User: The target is a thioredoxin family protein from the Microgenomates group.

Target sequence: MTIQNKISNGVNKTQIQILYFPDCPIYKELEKLVQETIKELKIKASLELVNIQTKEDAEKYHFTGSPGLLINGKNIDSLAKDAPVVLRSCKIYRTEEGMKMMPTKKMVIEALLETRNKNKSVVKDCC

Starting binder sequence: NFPFFFFIFMYRIVKKFAGNERKFRKFYRKMLKLAGDDEEAEDFVNSMYNFYLQYVEWRRRRRRQ

All structures and effects of sequence changes discussed here are inferred by computation, not measured.

If the binder carries Glu39 to Leu and Phe51 to Leu in the first trial, how does it fare against the target?

Reply: It is predicted to fare far worse than the starting sequence, which remains the parent sequence. Both positions lie in the binder's third helix. Phe51 rests against the target's Ile92 and Met99, whereas the smaller leucine reaches only Ile92. Glu39 has no lasting contact, and Leu39 just grazes the target's Lys55. Binder Asn50 also loses a hydrogen bond to the target's Pro84 backbone. Poorer hydrophobic filling is plausible, but neither mutation is tested alone.

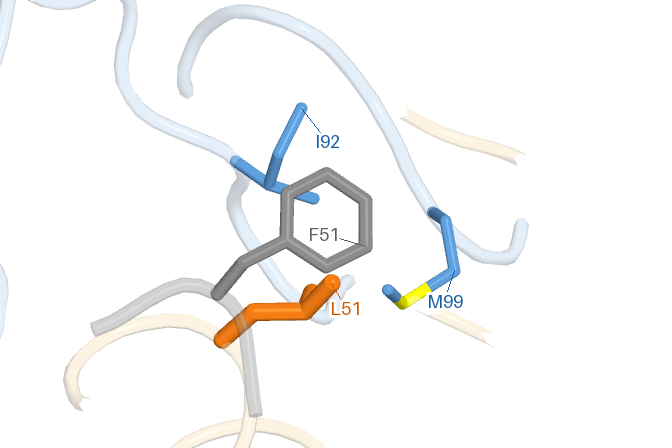
Phe51 to Leu beside Ile92 and Met99, with the old side chain gray, the new one orange and target residues blue. Only one of the repeated predictions is pictured each time, with dashes for its possible hydrogen bonds; a bond that most other predictions lack is treated as absent in the text.

User: Could Phe7 to Ala with Asp43 to Glu weaken the interaction?

Reply: Yes, a large weakening is predicted, and both are dropped. Phe7, in the first helix, covers the target's Ile92 and Met101. Asp43, in the third, lies against the target's Val86 and Leu87 and hydrogen bonds to the backbone of Leu87 and Arg88. The variant cannot be placed reliably, so its contacts are unknown. Removing the ring or lengthening the acid could each be responsible.

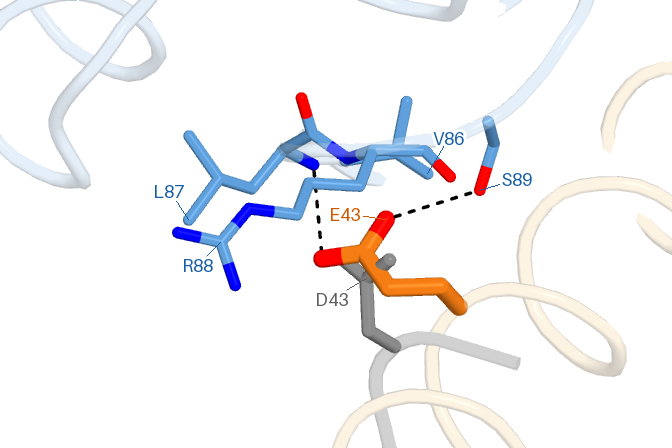
Asp43 to Glu beside the target's Val86, Leu87, Arg88 and Ser89.

User: Is a variant with Pro3 to Leu and Asp43 to Pro worse at binding than the parent sequence?

Reply: Yes, far worse by prediction, so it is discarded. Pro3, in the first helix, touches the target's Pro25, Cys90 and Met101. Again no trustworthy arrangement emerges. Proline cannot make Asp43's side-chain hydrogen bonds and tends to disrupt helices, though Leu3 may share the blame.

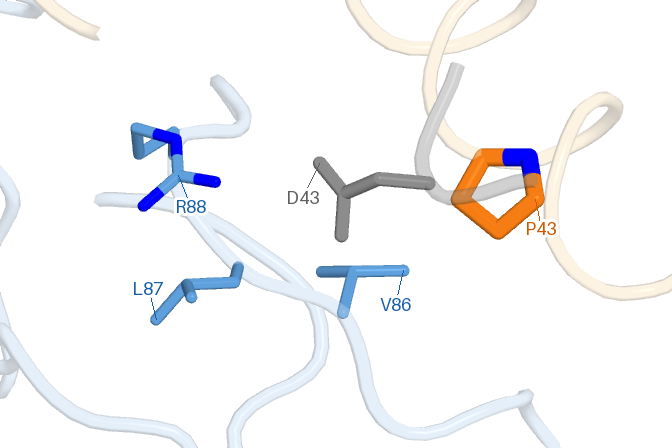
Asp43 to Pro beside the target's Val86, Leu87 and Arg88.

User: Does the Asn46 to His variant bind more tightly?

Reply: No, it is expected to bind about as tightly, and Asn46 stays. Either side chain leans from the third helix onto the target's Pro84, so this loop contact seems to accept both an amide and a small ring.

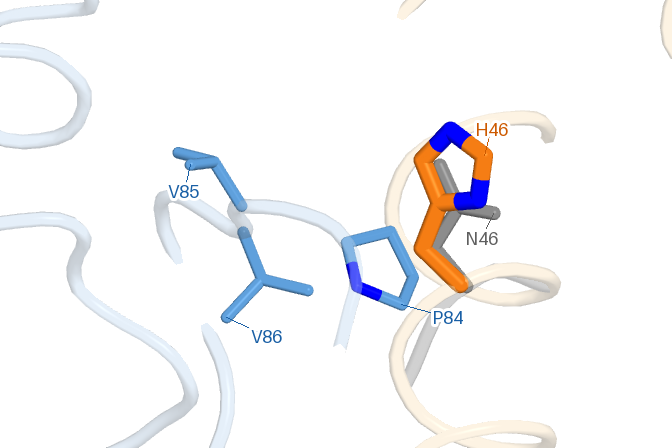
Asn46 to His beside the target's Pro84, Val85 and Val86.

User: How would Pro3 to Gln change the interaction?

Reply: It is predicted to strengthen it, and this variant becomes the parent sequence. Glutamine keeps proline's contacts with the target's Pro25, Cys90 and Met101, adds Cys24 and Ile26, and hydrogen bonds to the Ile26 backbone. Backbone groups near the start of a helix often lack partners, which may be why a long side chain with a polar tip suits this spot.

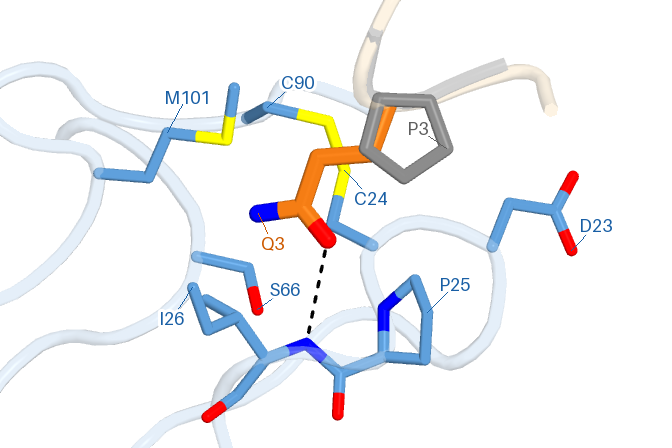
Pro3 to Gln among the target's Cys24, Pro25, Ile26, Cys90 and Met101.

User: Is Phe2 to Lys affinity-enhancing, affinity-reducing or affinity-neutral?

Reply: Affinity-reducing, according to the prediction, so Phe2 stays. Its ring, at the start of the first helix, lies across the target's Phe21, Asp23, Cys24 and Cys90. Lysine settles against none of them, and neighbouring Gln3 loses its hydrogen bond and its contacts with the target's Cys24 and Ile26. A flexible, charged chain seems a poor substitute on this mostly nonpolar patch.

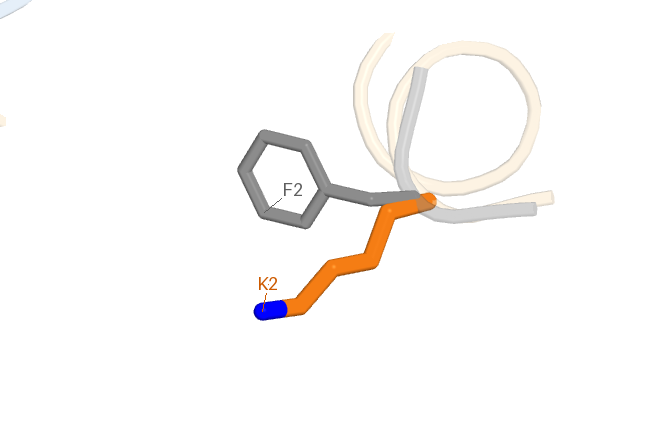
Phe2 to Lys, with the old binder overlaid on the new pose and no target residue near enough to draw.

User: With Gln54 to Thr and Arg61 to Glu, how would the binder fare?

Reply: Likely on par with the parent sequence, which is kept. In the third helix, Gln54 touches the target's Ile92 and hydrogen bonds to Asp77 and Arg94, including the latter's backbone. Threonine gives up those bonds and sits against Ile92, Tyr93 and Arg94. Binder Arg61 is near the like charge of the target's Arg94, and glutamate forms a salt bridge there instead. Even so, the pair brings no clear gain.

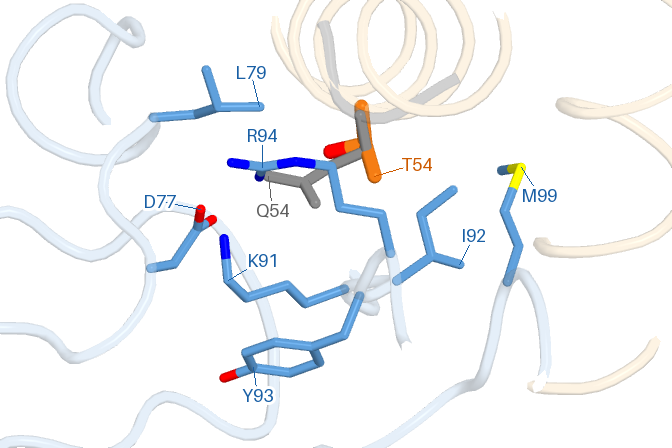
Gln54 to Thr near the target's Asp77, Ile92, Tyr93 and Arg94.

User: Could Gln54 to Thr alone weaken the interaction?

Reply: Unlikely; predicted binding stays similar, and Gln54 is retained. Threonine again trades hydrogen bonds for close contact with the target's Ile92, Tyr93 and Arg94, while binder Tyr55 gains the target's Met99. The added packing may offset the lost bonds. Comparison with the previous trial also suggests that the Glu61 salt bridge adds little.

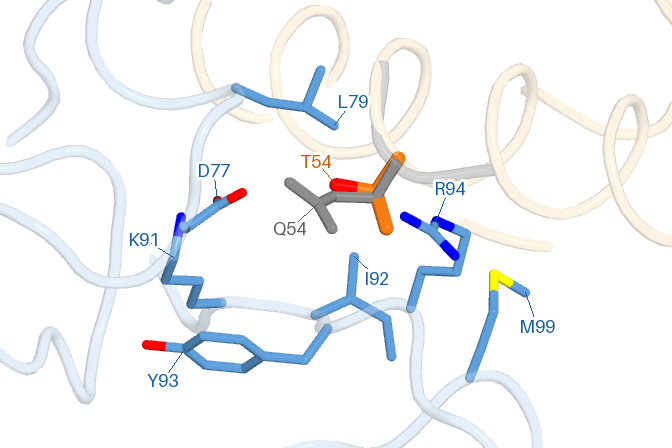
Gln54 to Thr alone, near the target's Asp77, Ile92, Tyr93 and Arg94.

User: Is the Phe7 to Leu variant worse at binding?

Reply: Yes, it is predicted to be much worse and is set aside. The local contacts don't explain this: Phe7 touches the target's Ile92 in this parent sequence, and leucine touches both Ile92 and Met101. However, binder Phe2 comes away from the target's Asp23, Cys24 and Cys90, suggesting that the larger ring helps position the whole first helix.

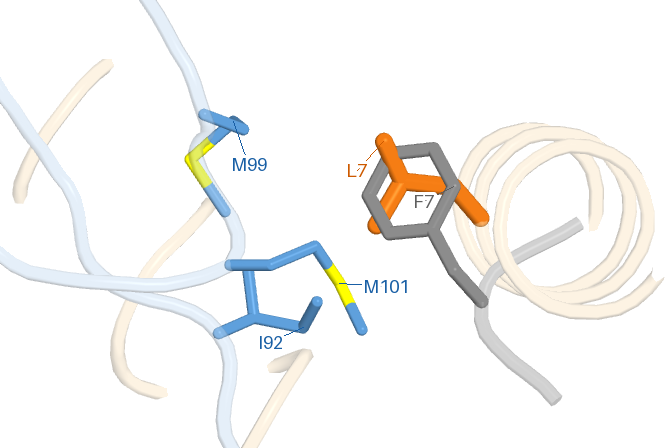
Phe7 to Leu beside the target's Ile92, Met99 and Met101.

User: Does a variant with Arg25 to Lys and Ser47 to Gly bind more tightly?

Reply: Yes, tighter binding is predicted, and both mutations join Gln3 in the new parent sequence. Binder position 25, in the second helix, makes no sustained contact with either side chain. Ser47, in the third, hydrogen bonds to the target's Ser89, whereas glycine only brushes Val86 and Ser89. These contacts don't account for the gain. Glycine might let the helix settle closer to the target's loop, but the two effects cannot be separated.

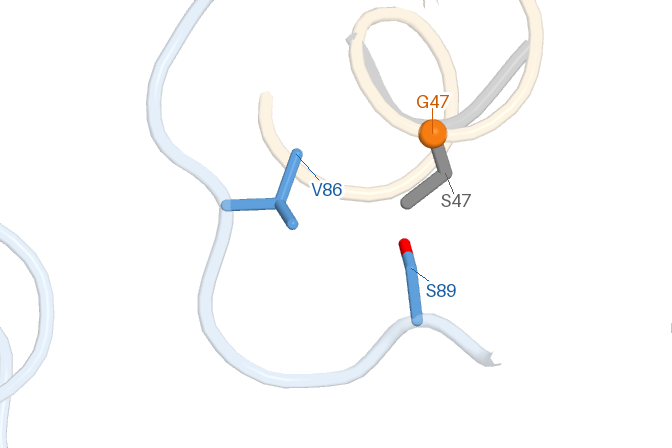
Ser47 to Gly beside the target's Val86 and Ser89.

User: How would Asn46 to His change the interaction in this background?

Reply: It likely wouldn't change it, and it is not adopted. Histidine takes over asparagine's contact with the target's Pro84, just as before, so having glycine next door does not appear to create a preference.

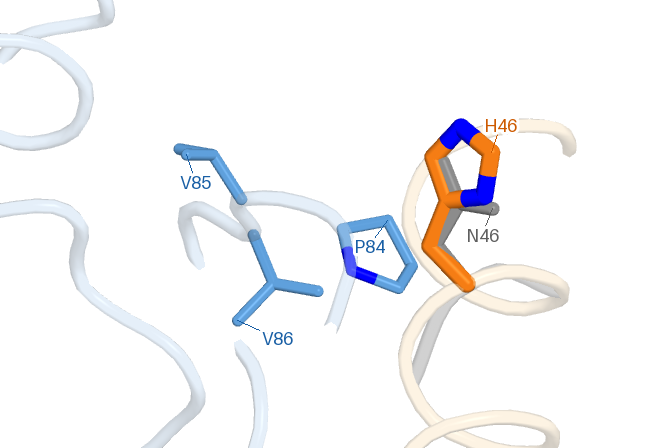
Asn46 to His in the Gly47 background, near the target's Pro84, Val85 and Val86.

User: How would you categorise Phe51 to Met together with Gln54 to Thr?

Reply: As strongly affinity-reducing in the prediction, so neither is kept. Met51 touches the target's Ile92, as Phe51 does. Thr54 loses glutamine's hydrogen bonds and meets the target's Ile92, Tyr93, Arg94 and Met99. Since Thr54 is neutral in an earlier background, suspicion falls on losing the rigid ring at 51, although Met51 is not tested alone and the contacts show no obvious gap.

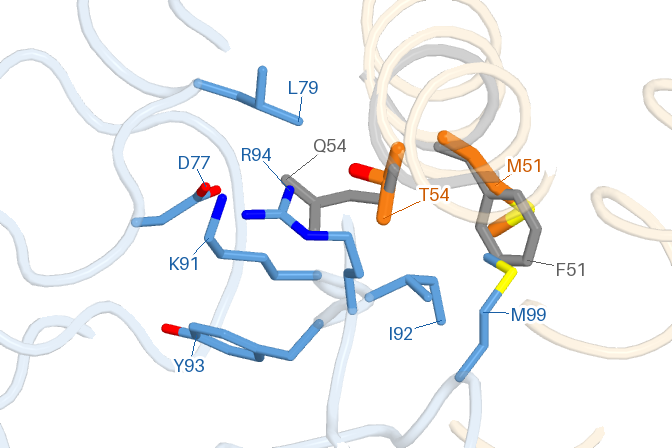
Phe51 to Met and Gln54 to Thr near the target's Asp77, Ile92, Tyr93, Arg94 and Met99.

User: Were the binder to carry Asn46 to His and Arg61 to Glu, how would it compare?

Reply: It is expected to match the parent sequence, which stands. His46 keeps the contact with the target's Pro84, and Glu61 replaces a like-charge encounter with a salt bridge to the target's Arg94. With His46 neutral alone, the charge pair again seems worth little, perhaps because water screens it near the end of the helix.

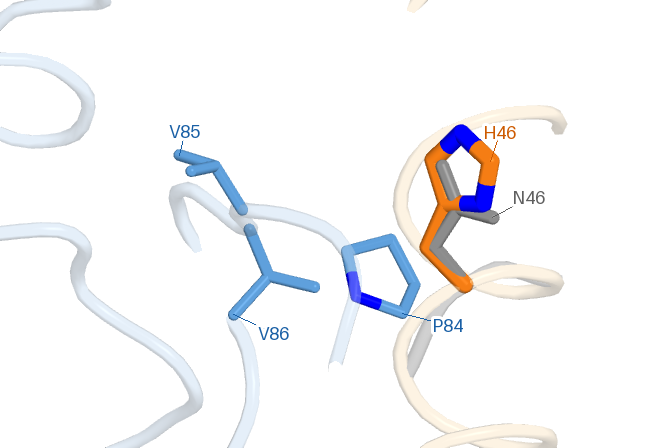
Asn46 to His, from the double mutant, near the target's Pro84, Val85 and Val86.

User: Could Glu39 to Asp weaken the interaction?

Reply: Probably not; the predicted strength is similar, and Glu39 stays. Glutamate has no regular partner on the target, while the shorter aspartate touches the target's Lys55 and forms a salt bridge with it. This is another added charge pair without a clear benefit, possibly because it is peripheral.

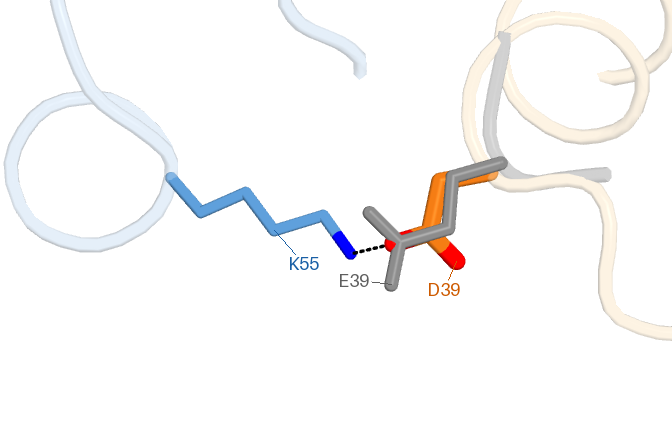
Glu39 to Asp beside the target's Lys55.

User: Is Phe7 to Leu worse at binding than the current parent sequence?

Reply: Yes, the prediction is far worse here too, and Phe7 remains. Both side chains reach the target's Ile92 and Met101, but with leucine, binder Phe2 loses the target's Phe21 and Asp23, and Gln3 loses its bond to the Ile26 backbone. Seeing disruption in two backgrounds supports the inference that Phe7 holds the first helix in place.

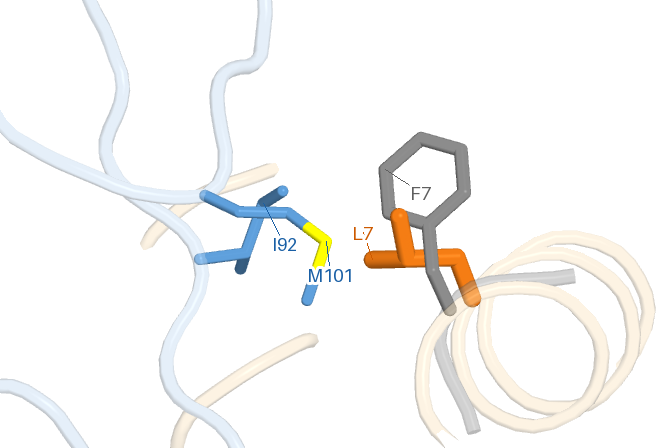
Phe7 to Leu beside the target's Ile92 and Met101.

User: Does a variant with Phe2 to Lys and Phe51 to Met bind more tightly?

Reply: No, it is predicted to bind far less tightly and is not carried forward. Lys2 gives up all of the ring's contacts, and Gln3 separates from the target's Pro25 and Ile26. Met51 still touches the target's Ile92. Lys2 is unfavorable alone in an earlier trial, and Met51 may add to the damage, but their shares are uncertain.

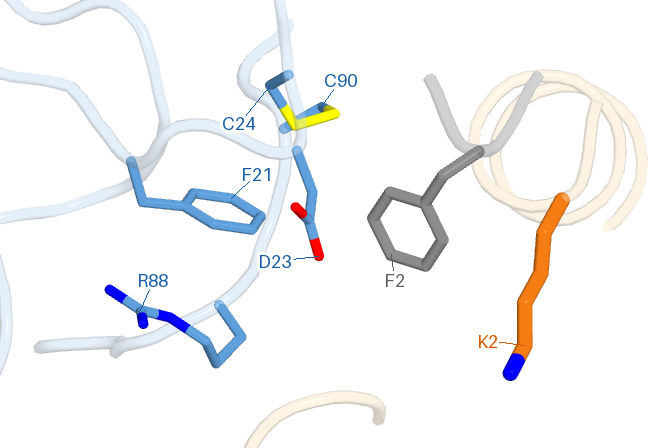
Phe2 to Lys with the target's Phe21, Asp23, Cys24, Arg88 and Cys90.

User: What would Phe2 to Glu with Gln3 to Met do to the interaction?

Reply: It is predicted to weaken it greatly, so the parent sequence is unchanged. Like lysine, Glu2 finds no stable contact, and its charge may be unwelcome near the target's Asp23. Met3 touches the same target residues as glutamine but lacks the hydrogen bond to the Ile26 backbone. Either loss could matter.

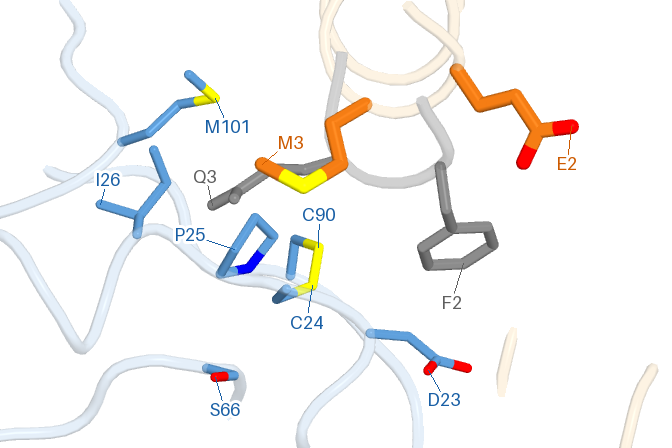
Phe2 to Glu and Gln3 to Met near the target's Asp23, Cys24, Pro25, Ile26, Cys90 and Met101.

User: Does Gln3 to Leu enhance affinity, reduce it or leave it alone?

Reply: It sharply reduces predicted affinity, and Gln3 is kept. Leucine still meets the target's Pro25, Ile26, Cys90 and Met101, but loses Cys24 and the backbone hydrogen bond. Binder Phe2 also slips off the target's Phe21, Asp23 and Cys24. Hydrophobic bulk apparently cannot replace glutamine's polar tip, and the branched shape may displace its neighbour.

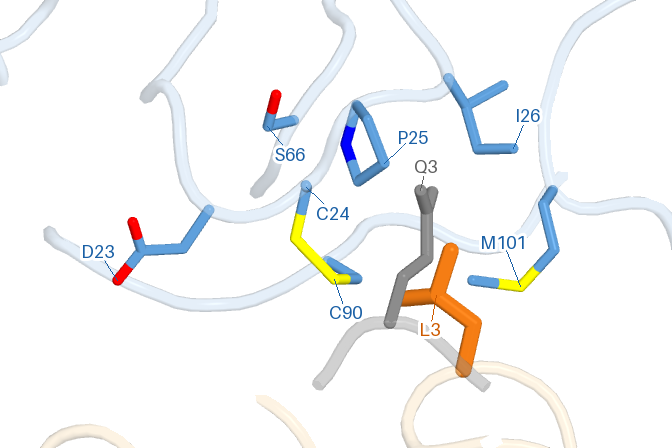
Gln3 to Leu among the target's Cys24, Pro25, Ile26, Cys90 and Met101.

User: Which design is best overall?

Reply: The one carrying Pro3 to Gln, Arg25 to Lys and Ser47 to Gly. It is predicted to bind far better than the starting sequence, with a confidently modelled interface.

Final binder sequence: NFQFFFFIFMYRIVKKFAGNERKFKKFYRKMLKLAGDDEEAEDFVNGMYNFYLQYVEWRRRRRRQ

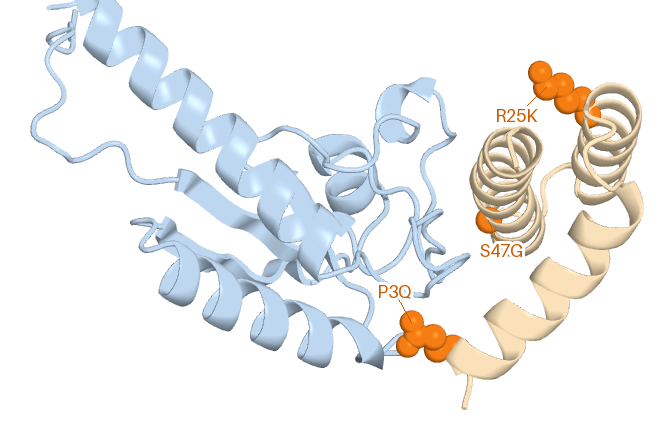
The final complex, with the target pale blue, the binder pale orange and the side chains that differ from the start as orange spheres.

User: What does this target want from a binder?

Reply: The predictions favor two helices lying against a surface made mostly of loops. On the binder's first helix, they favor phenylalanine at 2 over the target's Phe21, Cys24 and Cys90, glutamine at 3 bonding to the Ile26 backbone, and phenylalanine at 7 against Ile92 and Met101.

On the third helix, they favor keeping Asp43 for its bonds to the target's Leu87 and Arg88 backbone, and Phe51 against Ile92, though both are changed only in pairs. Gly47 is favored in company with the binder's Lys25. Binder Asn50, bonding to the target's Thr64 and Pro84 backbone, and Trp58, against Arg94, Gly98 and Met99, also carry the modelled interface but are untested. Position 46 accepts asparagine or histidine, and 54 accepts glutamine or, with Phe51 present, threonine.

Added salt bridges at 39 or 61 bring no clear predicted gain. The predictions argue against charge at 2, leucine in place of Gln3, and smaller side chains at 7, even ones that appear to touch the same target residues.